# Designing a minibinder for a Sphingobacterium ketosteroid isomerase-related protein

The target is a ketosteroid isomerase-related protein from Sphingobacterium.

Target sequence: MKIIAPQDCDNAPKRRIIRDLNIAFAKGDVKALADQFHQDIEWEMVGDKTISGFEAVVDYLEKIKSSKADALELKQILSHGKYAAASGILSFKTEKIAFHDFYEFSSAGSSKIKKISSMAISI

Starting binder: SEDEPLTPEESEALQAHLRALARKRNGPDAIFLVANASQVASDPGFTKRRAREMLELVEDVLQ

Predicted starting complex, target first:
């Protein structure tokens, strides 16, 4: 899998976490994803549904994660206080997905993600 | 048998069906699931049995 990400993410703890989270997602590594989740995590799929709770989110990710992407390009990763955002492109053999995600950590000092809000389109 | 690969025609029909399922939904999970399913269908070990199992999962998730 080819990975492109902003070079300076290691200078900000939350930016590093979000970079690594998206790499784990692109690899289908649910265990690595779950390590960053708060117990009360919510995953909002904008325009569709919200999955609430650690076990429900992990179980859903296990259902939908079966292979790794060919490439992940993370374009921007930003953080401020307990909030973060990322934009990027996941590439598969026949599909490319542009995504824009927002994240909320449980506090400004926490490494645990309490909410993810995802929007994506095929390109 | 169920352990044989799809024909090119069956593979094309599978891809069209997956895209139709995703168009009924407007969320990032549906878009990702179809893209991931198309990736899996490109595996050398992809068989009619795996195709049926994958469709059951996709339909369950997108229901």
């Amino acid at each position: 899998m080819k990975i492109i990400a902003p070079q300076d993410c290691d200078n900000a703890p939350k930016r590093r976490i979000i970079r690594d989270l998206n790499i784990a997602f692109a690899k289908g590594d649910v265990k690595a994803l779950a390590d960053q989740f708060h117990q009360d995590i919510e995953w909002e799929m904008v325009g569709d549904k919200t999955i609430s709770g650690f076990e429900a989110v992990v179980d859903y990710l296990e259902k939908i994660k079966s292979s790794k992407a060919d490439a992940l390009e993370l374009k921007q990763i930003l953080s401020h206080g307990k909030y973060a955002a990322a934009s990027g492109i996941l590439s598969f053999k026949t599909e490319k997905i542009a995504f824009h995600d927002f994240y909320e950590f449980s506090s400004a000092g926490s490494s645990k993600i309490k909410k993810i809000s995802s929007m994506a389109i095929s390109i | 048998s169920e352990d044989e690969p799809l024909t090119p025609e069956e593979s094309e029909a599978l891809q069209a069906h997956l895209r139709a399922l995703a168009r009924k939904r407007n969320g990032p999970d549906a878009i990702f699931l179809v893209a991931n399913a198309s990736q899996v269908a490109s595996d050398p070990g992809f068989t009619k049995r795996r195709a049926r199992e994958m469709l059951e999962l996709v339909e369950d998730v997108l229901q």

However plausible they look, all structures and binding effects described here are computed, not measured.

## Trial 1: D29T

D29T, in the binder's second helix, leaves predicted binding essentially unchanged. The aspartate forms a salt bridge with target K49 and a hydrogen bond with target Y60, but lies near the like-charged target D48. Threonine hydrogen-bonds to both D48 and Y60, giving up the salt bridge and a contact with target M45. Binder R25 also loses its salt bridge to D48, so gains and losses may cancel. The starting design remains the parent, the best design so far, on which the next trial builds.

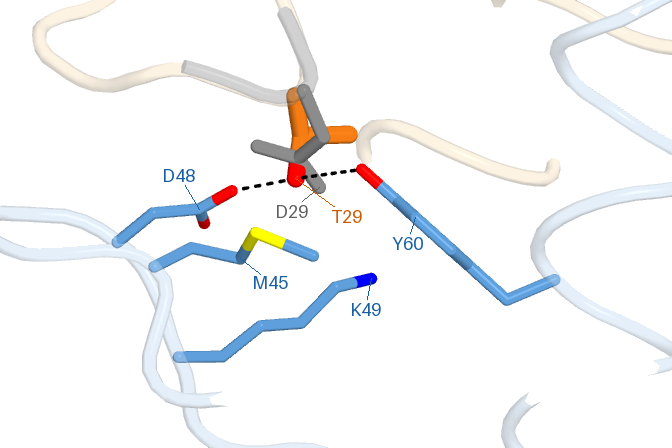
D29T beside target M45, D48, K49 and Y60, with the old side chain in gray, the new one in orange and target residues in blue. In every panel, a dashed line is a polar contact in that particular model; the text follows the consensus of the predictions, so the two can differ.

## Trial 2: G27F

With G27F, in the loop before the second helix, predicted binding is weaker. The glycine only grazes target V46 and D48, and the variant cannot be placed on the target with confidence. The loop may lack room for a ring, or may need a backbone shape that glycine adopts easily.

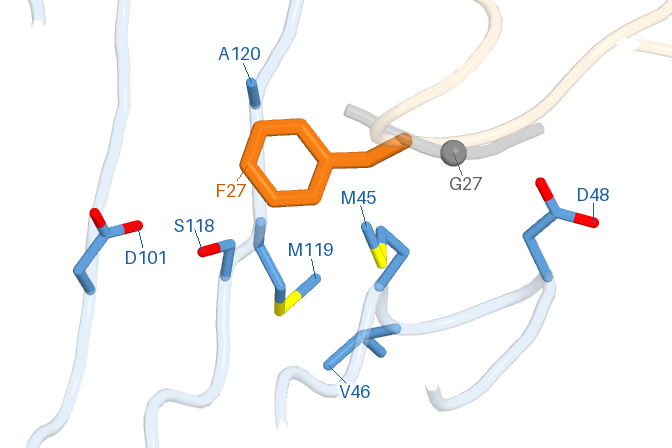
G27F laid onto the parent's pose, near target M45, V46, D48 and M119.

## Trial 3: P28W

P28W, at the start of the second helix, is predicted to bind far better. Proline rests against target M45, S118 and A120, whereas tryptophan reaches a hydrophobic patch made of target F25, W43, Y60, I64 and L90. The binder also shifts, letting its N26 hydrogen-bond to the backbone of target V46 and A120. Both the nonpolar packing and the new loop bonds could contribute. This design becomes the parent.

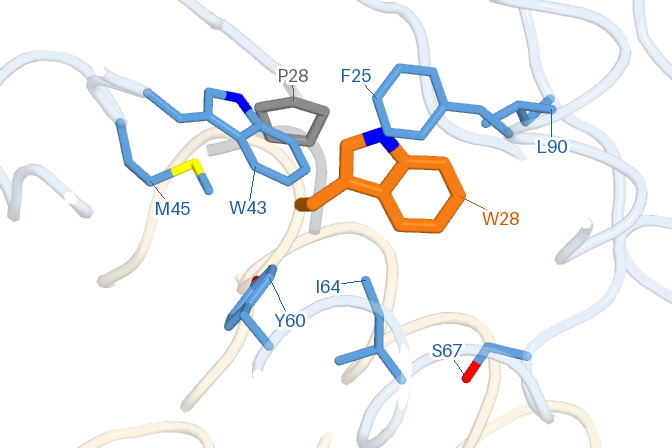
P28W with the old binder laid onto the new pose, among target F25, W43, M45, Y60, I64 and L90.

## Trial 4: D29N

D29N improves predicted binding and is carried forward. Asparagine keeps the hydrogen bonds to target Y60, adds one to target D48 and touches target M45, at the cost of the salt bridge to target K49. A neutral amide probably suits the spot because it can donate a hydrogen bond to the carboxylate that aspartate repels. Threonine also bonded to D48 in the starting design without a gain, so side-chain shape or the surrounding pose seems to matter too.

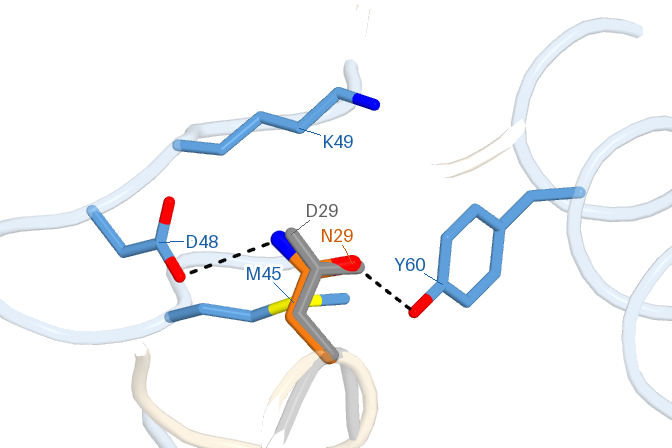
D29N with target M45, D48, K49 and Y60.

## Trial 5: D60E

In the third helix, D60E gives a poorer predicted binder. Aspartate and glutamate both lie against target K63 and form a salt bridge with it, so the contacts do not explain the difference.

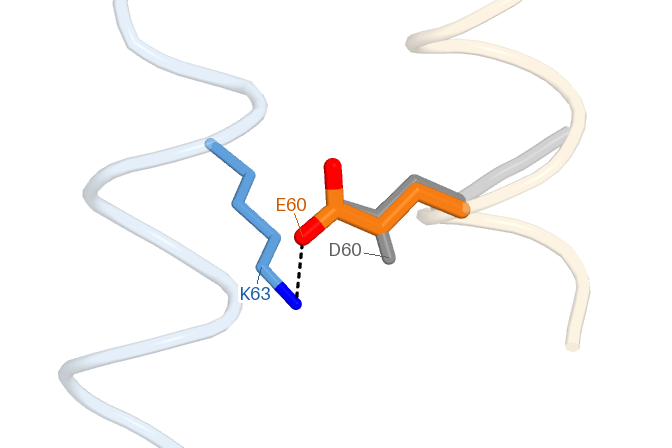
D60E next to target K63.

## Trial 6: N26W

The loop replacement N26W greatly reduces predicted binding. In the parent, binder N26 hydrogen-bonds to the backbone of target V46 and A120, while its own backbone bonds to target D48. The variant has no reliable modelled pose. A bulky indole probably cannot reproduce the bonds that a small amide makes so close to the target's main chain.

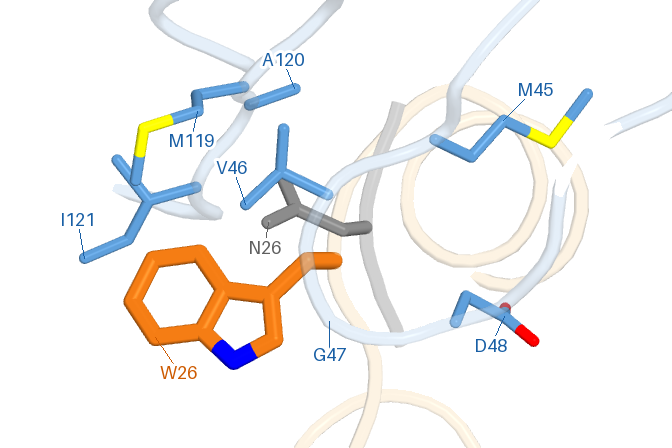
N26W near target V46, D48, M119 and A120.

## Trial 7: N26F+F32I

Together, N26F and F32I are predicted to be very harmful, and the binder's position becomes uncertain. The first removes the loop's amide, and the second shrinks a side chain in the second helix that leans on target I64. The preceding trial makes binder position 26 a likely cause, but the two effects cannot be separated.

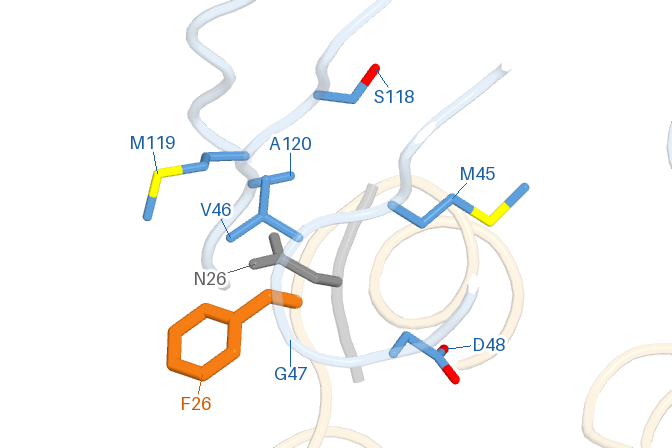
N26F near target V46, D48, M119 and A120.

## Trial 8: N26S+N29T

Predicted binding is much weaker with N26S+N29T. Serine keeps the loop's bonds to target V46 and D48 but misses target A120. Threonine holds on to target Y60 but loses target D48 and M45. Binder W28 also trades target Y60 and I64 for M45 and D101. These shorter polar side chains may lack asparagine's reach, though neither replacement can be blamed alone.

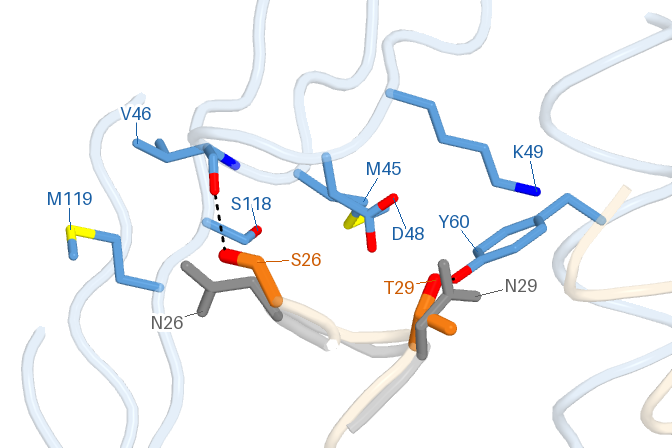
N26S+N29T with target M45, V46, D48 and Y60.

## Trial 9: Q39L

Q39L, further along the second helix, is predicted to be harmless but brings no gain, so it is not kept. The glutamine only brushes target S66 and S67, and leucine makes no lasting contact. There appears to be little interaction here to lose.

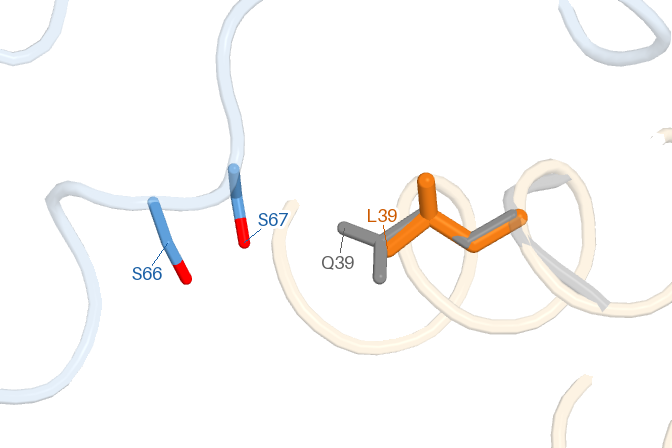
Q39L with target S66 and S67.

## Trial 10: V61Q

V61Q, near the end of the third helix, makes a far poorer predicted binder. Valine nestles against target Y60, K63 and I64, and its backbone hydrogen-bonds to target K49. With glutamine, no dependable pose emerges. A longer, polar side chain is probably a poor match for this largely nonpolar contact.

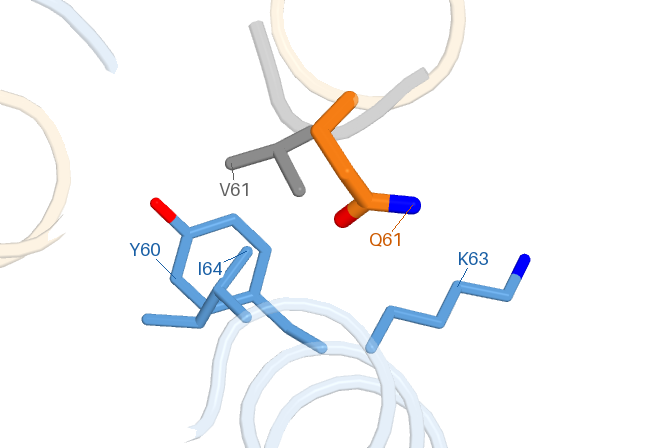
V61Q beside target Y60, K63 and I64.

## Trial 11: W28F

W28F is predicted to bind worse than the parent. Phenylalanine still meets target F25, W43, Y60 and I64, but exchanges target L90 for target L61. It may fit the patch less closely, which suggests that an aromatic ring alone is not enough.

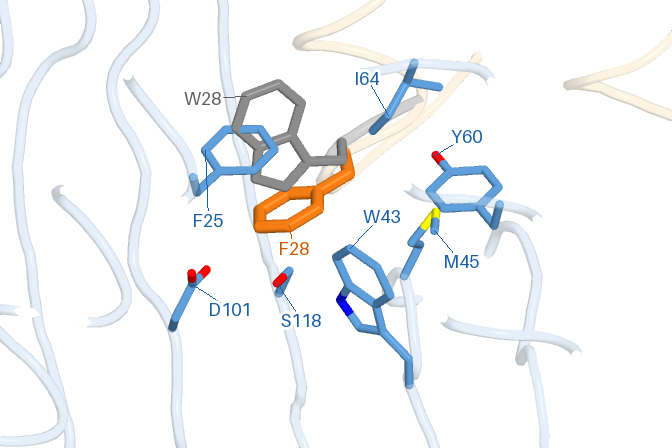
W28F among target F25, W43, Y60 and I64.

## Trial 12: A22L

A22L, in the first helix, sharply reduces predicted binding. The alanine has no persistent contact with the target, and the variant cannot be positioned reliably, so the contacts offer no explanation. A larger side chain might disturb the binder's own packing or its approach to the target.

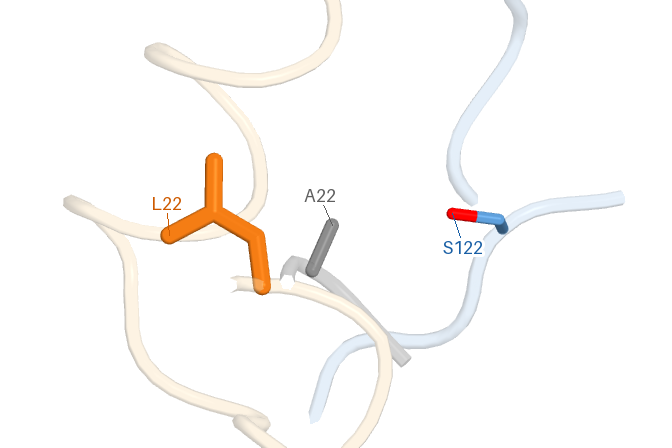
A22L laid onto the parent's pose, near target S122.

## Trial 13: A22K

With A22K, predicted binding is far weaker. Lysine gains a salt bridge to target E95 and a hydrogen bond to target S122, but the binder shifts. Its R25 loses the salt bridge to target D48, and its N26 loses the bond to target V46. The new interactions apparently do not make up for the displaced loop. Taken with leucine, this suggests that binder position 22 should stay small.

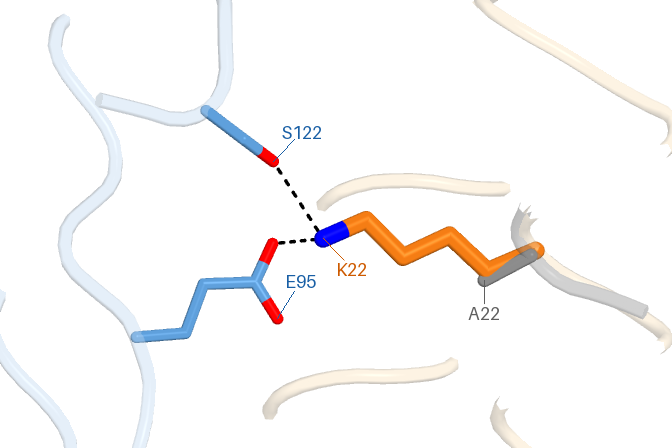
A22K with the old binder laid onto the new pose, beside target E95 and S122.

## Trial 14: D60N+L62F

The third-helix pair D60N+L62F is predicted to bind much worse. Asparagine still touches target K63 but cannot form the salt bridge, while phenylalanine, like leucine, only skims target K49. Binder V34 also loses contact with target F92. The missing charge is a plausible cause, although neither replacement is tested alone.

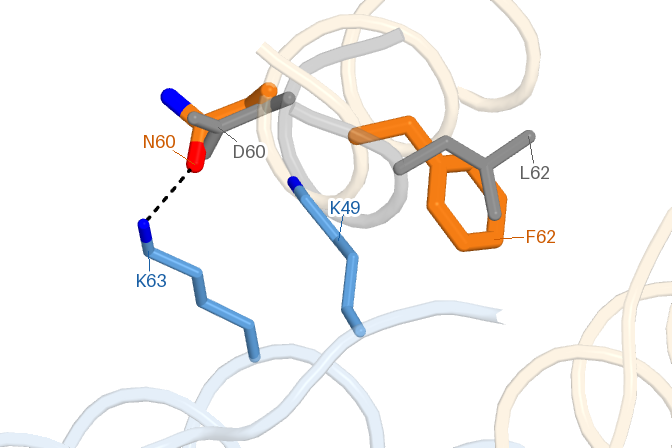
D60N+L62F with target K49 and K63.

## Trial 15: N26L

N26L is predicted to be very harmful and leaves the binder without a well-defined pose. Leucine is close to asparagine in size, but its side chain cannot hydrogen-bond to the backbone of target V46 or A120. This suggests that the loop depends on the amide's chemistry as well as its fit.

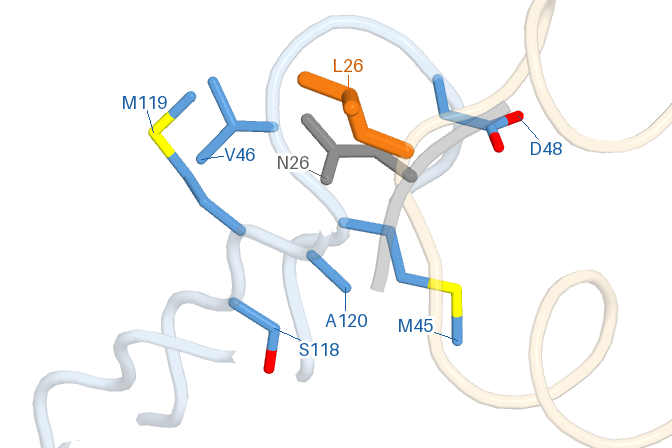
N26L laid onto the parent's pose, near target V46, D48, M119 and A120.

## Trial 16: Q39N

Predicted binding is reduced by Q39N. The shorter amide loses glutamine's faint contact with target S66 and S67. Leucine lost it too without penalty, so the contacts do not account for this result.

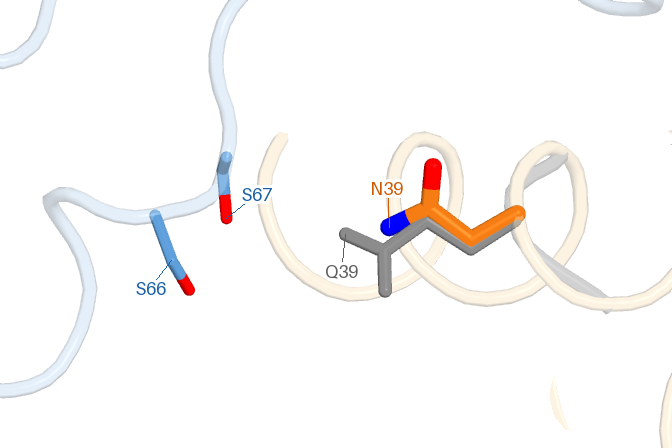
Q39N with target S66 and S67.

## Trial 17: H17V+W28P

H17V+W28P gives stronger predicted binding and becomes the parent. Binder position 17, in the first helix, has no stable target contact with either residue. The restored proline now sits against target F25, W43, M45 and Y60, rather than M45, S118 and A120 as at the start, and binder I31 gains a contact with F25. A compact residue can thus reach the aromatic patch in this setting. The gain could come from that packing, from an effect of valine within the binder, or from both.

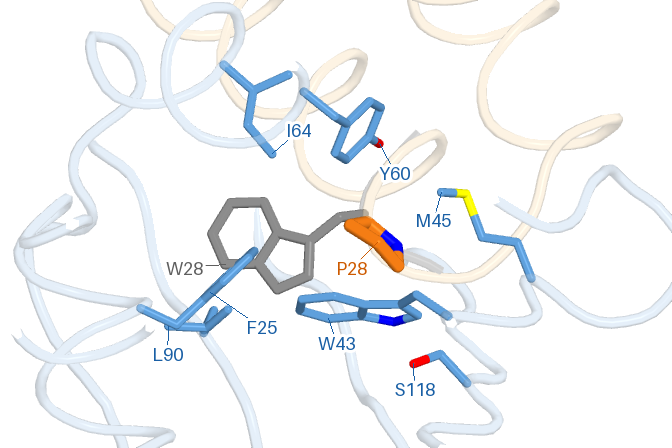
W28P among target F25, W43, M45, Y60, I64 and L90.

## Trial 18: N36L+D60E

N36L+D60E leaves predicted binding about the same, and the parent is retained. In the second helix, binder N36 has only a glancing contact with target S67, and leucine finds no regular partner. Glutamate preserves the salt bridge to target K63, and binder A37 gains a contact with target E95. D60E alone was unfavorable earlier, so either N36L or the changed parent may offset it.

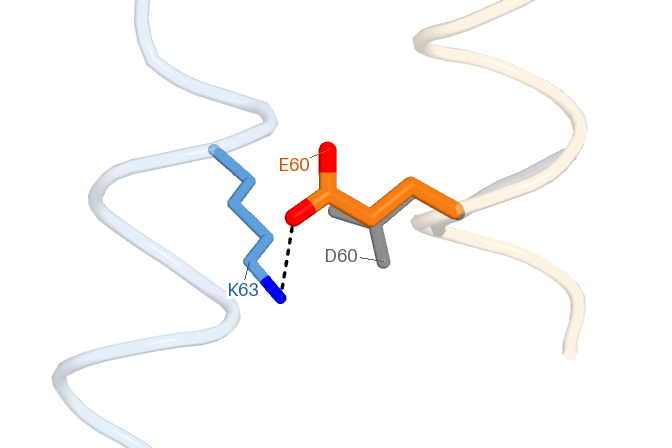
D60E next to target K63.

## The final design: H17V+D29N

The best design comes from trial 17. It has a confidently modelled interface and is predicted to bind far better than the start. Because binder position 28 returns to proline, only H17V and D29N distinguish the two sequences.

Final binder: SEDEPLTPEESEALQAVLRALARKRNGPNAIFLVANASQVASDPGFTKRRAREMLELVEDVLQ

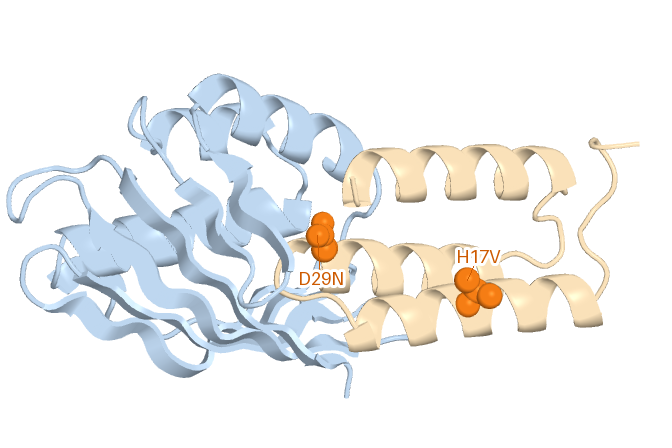
The final complex, with the target in pale blue, the binder in pale orange and the side chains changed by H17V and D29N as orange spheres.

## What this target wants from a binder

The predictions favor asparagine at binder positions 26 and 29. N26 bonds to the backbone of target V46 and A120, and every design replacing it is a far poorer predicted binder. N29 offers a neutral hydrogen-bonding partner to target D48 and Y60.

Beside these, the target's aromatic patch of F25, W43 and Y60 favors a well-fitting nonpolar residue at binder position 28: tryptophan in one setting, proline alongside binder V17 and N29. Binder I31, V34 and A35 extend the nonpolar contact around target F92, while binder F32 and the compact V61 cover target I64. The final model also pairs binder R19, R25 and D60 with the opposite charges of target E95, D48 and K63, respectively. Of these, only D60 is varied, and no design replacing it does better.

The predictions argue against larger residues at binder A22 and G27, a long polar side chain at binder V61, and new contacts that come at the expense of the loop's hold on the target.